# Designing a nanobody against iron-binding zinc finger CDGSH type domain-containing protein

Target sequence: MSASIVPYEDGPLIVRGDFELRTPDGQPIDPGRGTVALCRCGRSAIKPFCDGTHKAVRFKAGTGRESPAPRQDRL

Starting nanobody, numbered sequentially rather than by an antibody scheme: QVQLVESGGGSVQAGGSLRLSCAASGNTSSIDSMGWFRQGPGKEREGVASIIIRYGRTYYTDSVKGRFTISQDNAKNTIYLQMNSLKPEDTAMYFCAGADLLGLPLEYEDLYDYWGRGTQVTVSS

Here is the predicted structure of the unmutated complex.
Amino acid sequence: MSASIVPYEDGPLIVRGDFELRTPDGQPIDPGRGTVALCRCGRSAIKPFCDGTHKAVRFKAGTGRESPAPRQDRL
Amino acid sequence: QVQLVESGGGSVQAGGSLRLSCAASGNTSSIDSMGWFRQGPGKEREGVASIIIRYGRTYYTDSVKGRFTISQDNAKNTIYLQMNSLKPEDTAMYFCAGADLLGLPLEYEDLYDYWGRGTQVTVSS
Repeated sequence: MSASIVPYEDGPLIVRGDFELRTPDGQPIDPGRGTVALCRCGRSAIKPFCDGTHKAVRFKAGTGRESPAPRQDRL
Repeated sequence: QVQLVESGGGSVQAGGSLRLSCAASGNTSSIDSMGWFRQGPGKEREGVASIIIRYGRTYYTDSVKGRFTISQDNAKNTIYLQMNSLKPEDTAMYFCAGADLLGLPLEYEDLYDYWGRGTQVTVSS
């Protein structure tokens, strides 16, 4: 089965399913969990995992794909 | 298999205090985080507080900040909710929940895998 990655509004990425977390040189990061919450805000004290700091820093991010401002308004 | 058992609920006058306990048993090595939820009369269940067992990081919903404290006793596989300055609006069934999730699950109900049966807290004026 595949893995899913779901951005929670103003919060972490939630990863479920079959996945690996590794350092860039290939070392595993805490394997064996079915679910992890990954920091999106960049301010967690336990990176790469979410510790709730996004609430304190009022991090803002949506749940979908963001785009830069459109070149032209759509009507 | 994991079982969560709450205790410490009861009736108390407004302004009073209660301490809830949640003891985990079974395959407790699969629980990385725990939390408390509550459901008041006619209301949806809401998150109250959560803690990452390994790191002691905590979250509180705004309505309880400064009044409630979540804590743990790792030797007993138990978390606590110390509830001070109780108000009638704190009246609810309080549920303990556990997560097999690396990271703080906060108030996100869908991130919790295990649930207790609840303990009633009633705050009278």

All structures and binding effects described here come from computational prediction, with no laboratory measurement behind them.

## Across the binding loops

Problem: Would D32T in CDR1, with L104N and E107D in CDR3, tighten or loosen the binder's grip on the target?

Solution: Neither, the prediction suggests, so the starting design stays. Binder T32 gives up the aspartate's salt bridge to target R33. Binder N104 keeps the leucine's contacts with target C50 and D51, and D107, still acidic, still pairs with target K55.

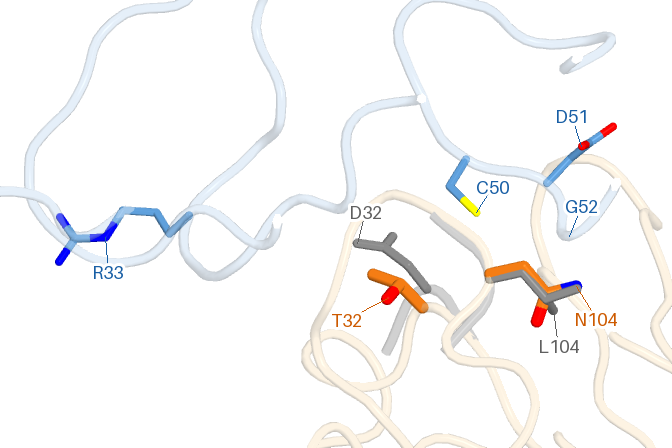
Binder swaps L104N and D32T, with old side chains gray, new ones orange, and target R33, C50, D51 and G52 blue. In every panel, a dashed line is a polar contact in that particular model; the text goes by what most predictions agree on, which may be fewer bonds.

Problem: I only have budget for candidates that improve predicted binding. Does I52V with R54T and L104P qualify?

Solution: It doesn't; predicted binding goes down, and no reliable complex emerges. Binder I52 only grazes the target, but R54 forms a salt bridge with target D30, and L104 a backbone hydrogen bond with target C50. Proline lacks a backbone NH and could disrupt that pairing, though its effect is not isolated.

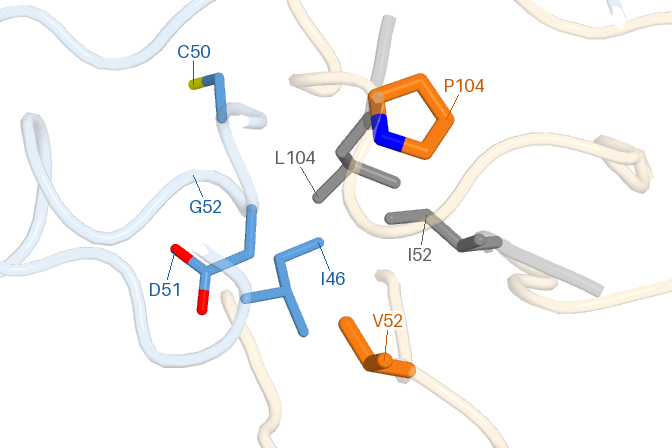
Binder swaps L104P and I52V near target I46, C50, D51 and G52.

Problem: Does T28I, in CDR1, reduce the binder's affinity for the target?

Solution: No, predicted affinity stays about level, and the swap is not kept. Neither threonine nor isoleucine makes lasting contact here, so the added hydrophobic surface probably has nothing to rest against.

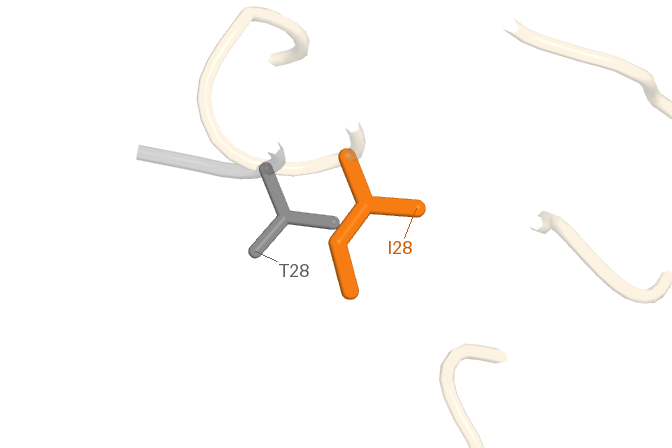
Binder swap T28I, with no target residue near enough to draw.

Problem: How is the thermodynamic favourability of binding affected by D32W?

Solution: It goes down in the prediction. Binder D32 lies against target R33 and pairs with its positive charge. Tryptophan removes that attraction and adds bulk. The candidate cannot be placed reliably, but since threonine was tolerated here alongside other swaps, size is a likelier cause than charge alone.

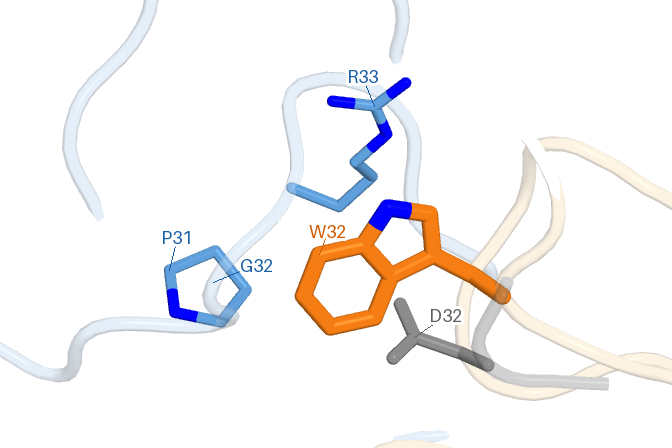
Binder swap D32W beside target P31, G32 and R33.

Problem: Would S29D in CDR1, with E107Y and Y108R in CDR3, tighten or loosen the grip?

Solution: Loosen it, by prediction, leaving the binding geometry uncertain. Binder S29 hardly reaches target R33, whereas E107 pairs with target K55 and Y108 rests on target Y8. Removing an acid and adding a positive charge near that lysine may be unfavourable, but no single swap can be blamed.

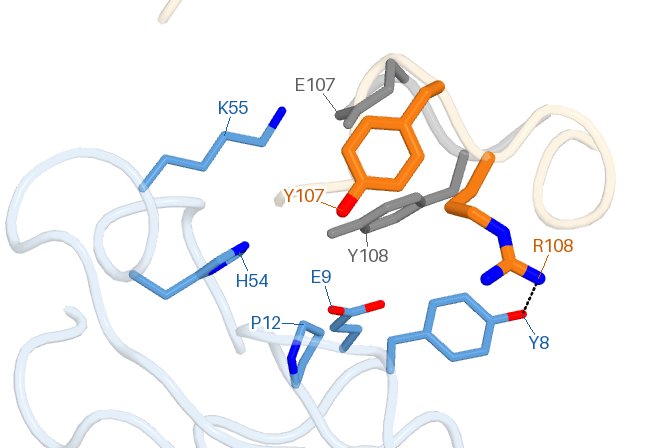
Binder swaps Y108R and E107Y among target Y8, E9, P12, H54 and K55.

## CDR3 along the target's T35 strand and C50 loop

Problem: On a budget reserved for better binders, does D32T with L102M and L106V qualify?

Solution: It qualifies; predicted binding goes up, and this becomes the best design so far. Binder M102 keeps the backbone hydrogen bonds to target T35 and A37 and the packing on V36 and F49, while trading target D30 and R33 for P31. Flexible methionine may fit this nonpolar patch better than branched leucine.

Binder V106 holds target H54 but here lets go of K55, and Y108 gains contacts with target P12 and H54. Salt bridges from binder positions 32, 54 and 100 disappear in this model. The gain belongs to the swaps as a group.

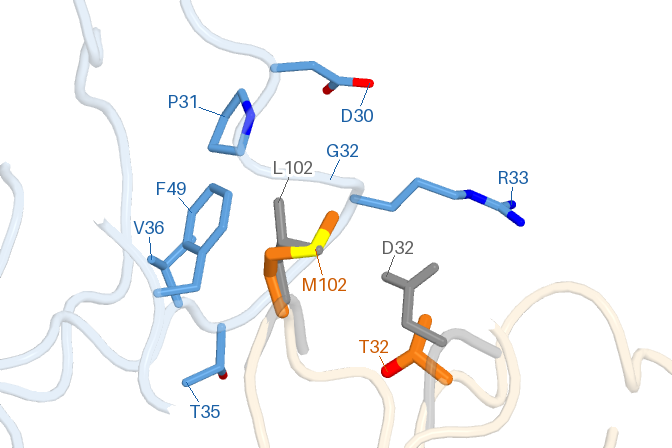
Binder swaps L102M and D32T with target D30, P31, R33, T35, V36 and F49.

Problem: Does L101Q reduce the binder's affinity for the target?

Solution: Yes, predicted affinity falls sharply. Binder L101 lies on T35 and A37 of a target strand. The candidate yields no dependable structure, but polar glutamine plausibly covers these small side chains less well than leucine and costs more to remove from water.

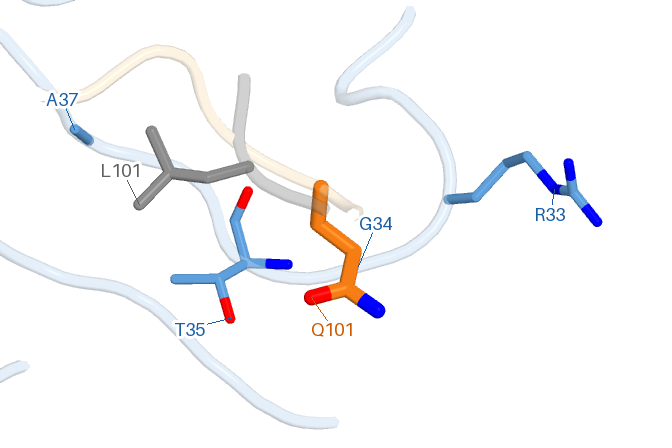
Binder swap L101Q, overlaid on the earlier design's pose, with target R33, G34, T35 and A37.

Problem: How is the thermodynamic favourability of binding affected by L104N alone?

Solution: It rises greatly in the prediction, making this the best design so far. Binder N104 retains the backbone bond to target C50 and the packing on D51, then adds a hydrogen bond to the backbone of target D51 and contact with G52. A short amide seems well suited to this exposed backbone. Elsewhere, binder S29 and T32 engage target R33, and I52 meets target D51.

The first candidate carried the same swap without these new contacts or any gain, which suggests that the other residues present matter.

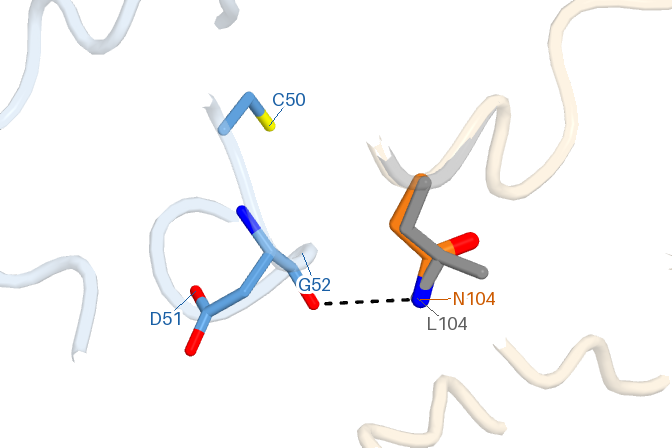
Binder swap L104N against target C50, D51 and G52.

## The flanks, around target Y8 and R33

Problem: Would Y55L in CDR2, with V106L and D110E in CDR3, tighten or loosen the grip?

Solution: Loosen it considerably, as modelled. Binder L55 still touches target I46, and E110 still bonds to target Y8. However, L106 leaves target H54 and K55, both of which valine contacts in the best design so far, and merely brushes G52. Binder N104 loses its added contacts, and framework D62 its salt bridge to target R58. The longer leucine may displace the loop, though the other swaps could contribute.

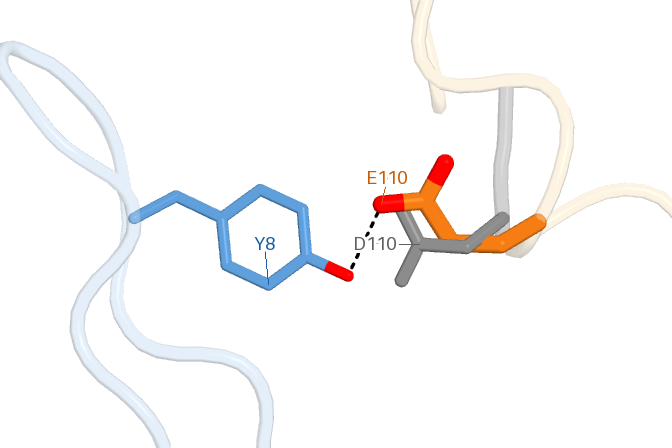
Binder swap D110E beside target Y8.

Problem: If I can only pay for improvements, does S29Q qualify?

Solution: It doesn't; predicted binding is flat, and serine stays. Binder position 29 hydrogen-bonds to target R33 through its backbone both before and after, which probably explains why the side chain matters little.

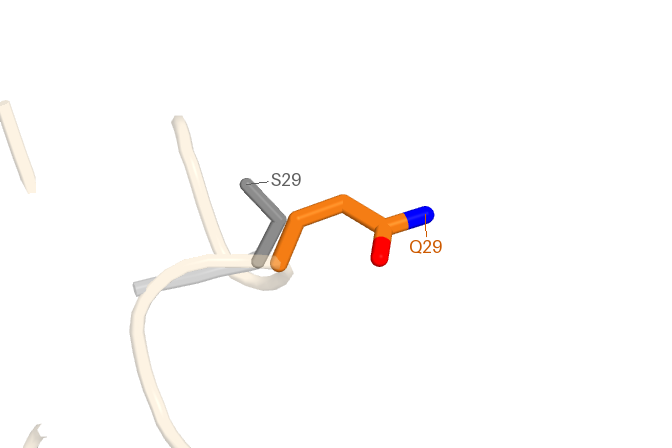
Binder swap S29Q, with no target residue within drawing range.

Problem: Does Y108I reduce the binder's affinity for the target?

Solution: Yes, the computed loss is large. Binder Y108 rests on target Y8 and P12 and hydrogen-bonds to target H54 and the E9 backbone. Isoleucine, lacking both ring and hydroxyl, keeps only the Y8 contact. Binder N104 also loses its bond to target D51 and its contact with G52, so tyrosine may help position the whole loop.

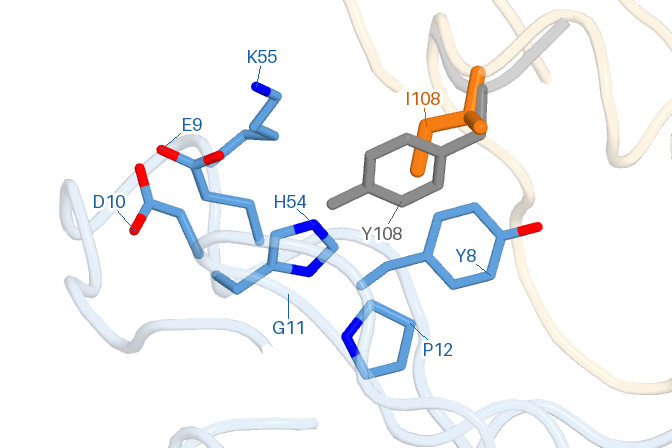
Binder swap Y108I among target Y8, E9, P12 and H54.

## The centre of CDR3

Problem: How is the favourability of binding affected by D100N, M102L and V106L together?

Solution: It drops steeply in the prediction, with no trustworthy complex to inspect. The swaps remove the charge that binder D100 now pairs with target R33, and restore the starting leucines facing target F49 and H54. Poorer packing is possible, but this candidate cannot separate it from the lost charge.

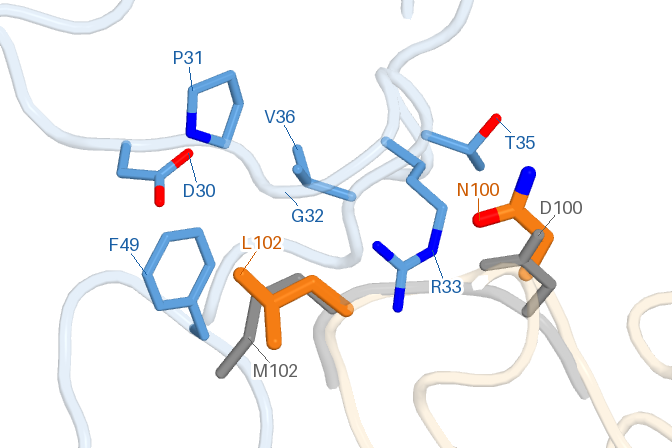
Binder swaps M102L and D100N near target P31, R33, V36 and F49.

Problem: Would D100N by itself tighten or loosen the grip?

Solution: Neither, according to the prediction, and aspartate stays. The salt bridge to target R33 becomes a hydrogen bond, which appears to serve as well. This points to one or both leucines in the previous candidate's decline.

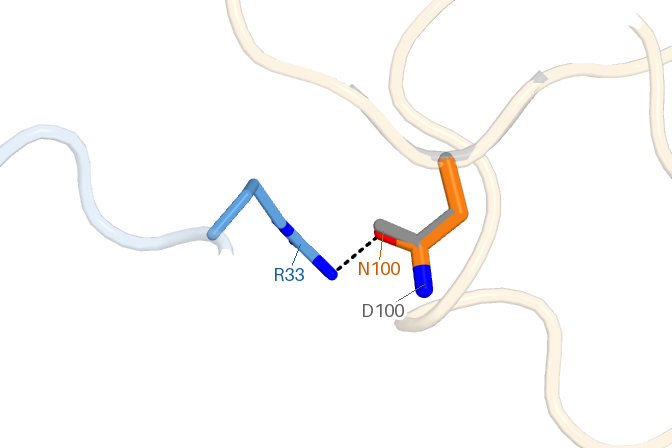
Binder swap D100N beside target R33.

Problem: My budget covers only stronger binders. Does M102W with N104R and Y108K qualify?

Solution: It doesn't; predicted binding falls a long way, and the new contacts cannot be read with confidence. Tryptophan may crowd target V36 and F49, arginine may be too long beside target D51, and lysine cannot reproduce tyrosine's ring packing on target Y8 and P12. Their separate effects are unknown.

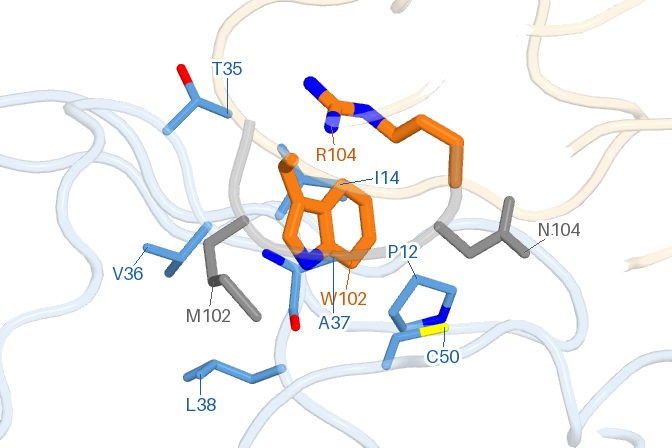
Binder swaps M102W and N104R, overlaid on the earlier design's pose, with target P12, I14, V36, A37 and C50.

Problem: Do D100Q, N104K and E107K reduce the binder's affinity?

Solution: Yes, heavily in the prediction, and the candidate finds no convincing placement. Binder D100 and E107 normally pair with target R33 and K55; the swaps neutralise one acid and reverse the other's charge. Repulsion from target K55 and loss of the short amide at binder position 104 are both plausible causes.

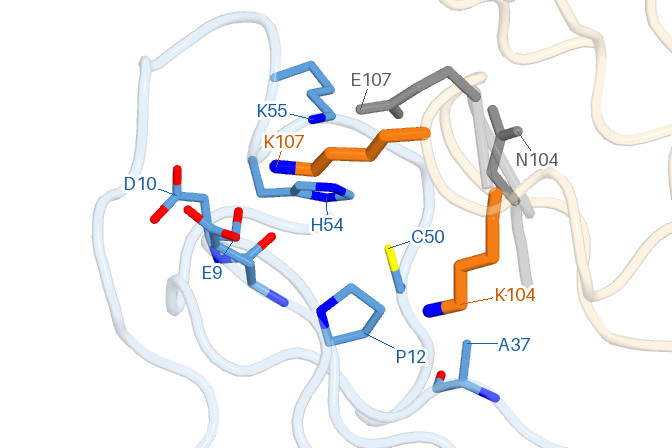
Binder swaps N104K and E107K, overlaid on the earlier design's pose, with target E9, C50, H54 and K55.

Problem: What does N104T do to the thermodynamic favourability of binding?

Solution: It lowers it, as computed. Threonine keeps the backbone bond to target C50 and packs against C50 and D51, but misses the hydrogen bond to the D51 backbone and the contact with G52. Binder Y108 also loses its bond to target H54. Being small and polar seems insufficient without asparagine's reach and geometry.

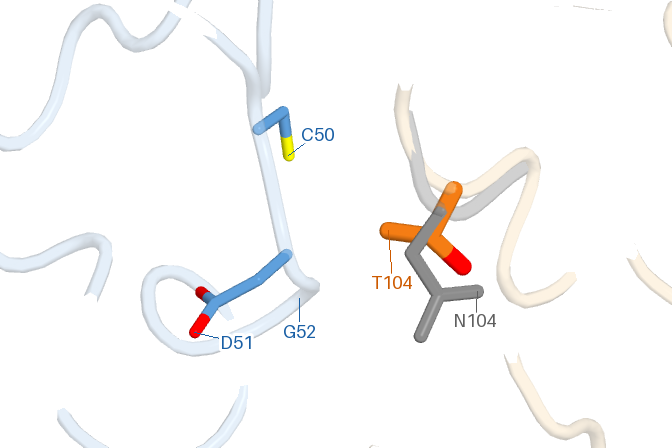
Binder swap N104T against target C50, D51 and G52.

Problem: Would M102F tighten or loosen the grip on the target?

Solution: Loosen it, the prediction says. Phenylalanine preserves the backbone bonds to target T35 and A37 and still touches P31 and F49, but loses V36. A rigid ring may follow this surface less closely than methionine does. A new hydrogen bond from binder R57 to target T53 apparently does not compensate.

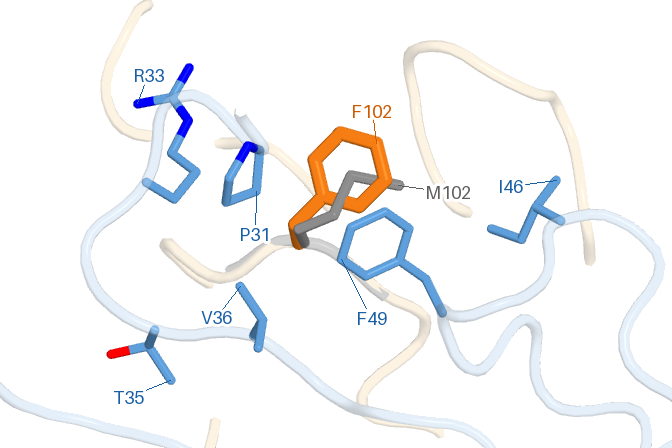
Binder swap M102F among target P31, T35, V36 and F49.

## The whole interface

The best design overall carries D32T, L102M, L104N and L106V, and is predicted to bind far better than the start, with a confidently modelled interface.

Final sequence: QVQLVESGGGSVQAGGSLRLSCAASGNTSSITSMGWFRQGPGKEREGVASIIIRYGRTYYTDSVKGRFTISQDNAKNTIYLQMNSLKPEDTAMYFCAGADLMGNPVEYEDLYDYWGRGTQVTVSS

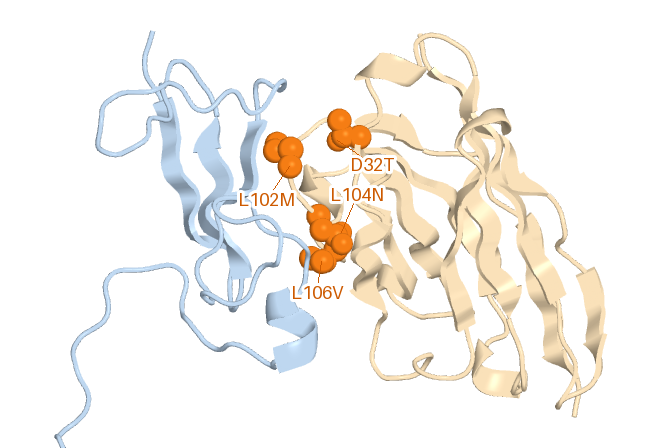
The final complex, with the target pale blue, the binder pale orange and side chains that differ from the start as orange spheres.

The predictions favour a binder whose CDR3 pairs with the target backbone at T35, A37 and C50 and fits closely around it. On the binder, they favour nonpolar leucine at 101, flexible methionine at 102 against target P31, V36 and F49, and asparagine at 104 to reach the target D51 backbone. Tyrosine at 108 supplies both ring packing and hydrogen bonds. Compact valine at 106 and an acid at 107 appear to suit target H54 and K55, though that evidence comes only from combined swaps.

Binder positions 28, 29 and 100 tolerate the single swaps tried, without predicted gain. The changes to avoid, by these predictions, are great bulk at 32, a polar residue at 101, aromatic rings at 102, and replacing N104 or Y108. Adding positive charge to CDR3 also looks risky, since every candidate that does so is predicted to bind less well.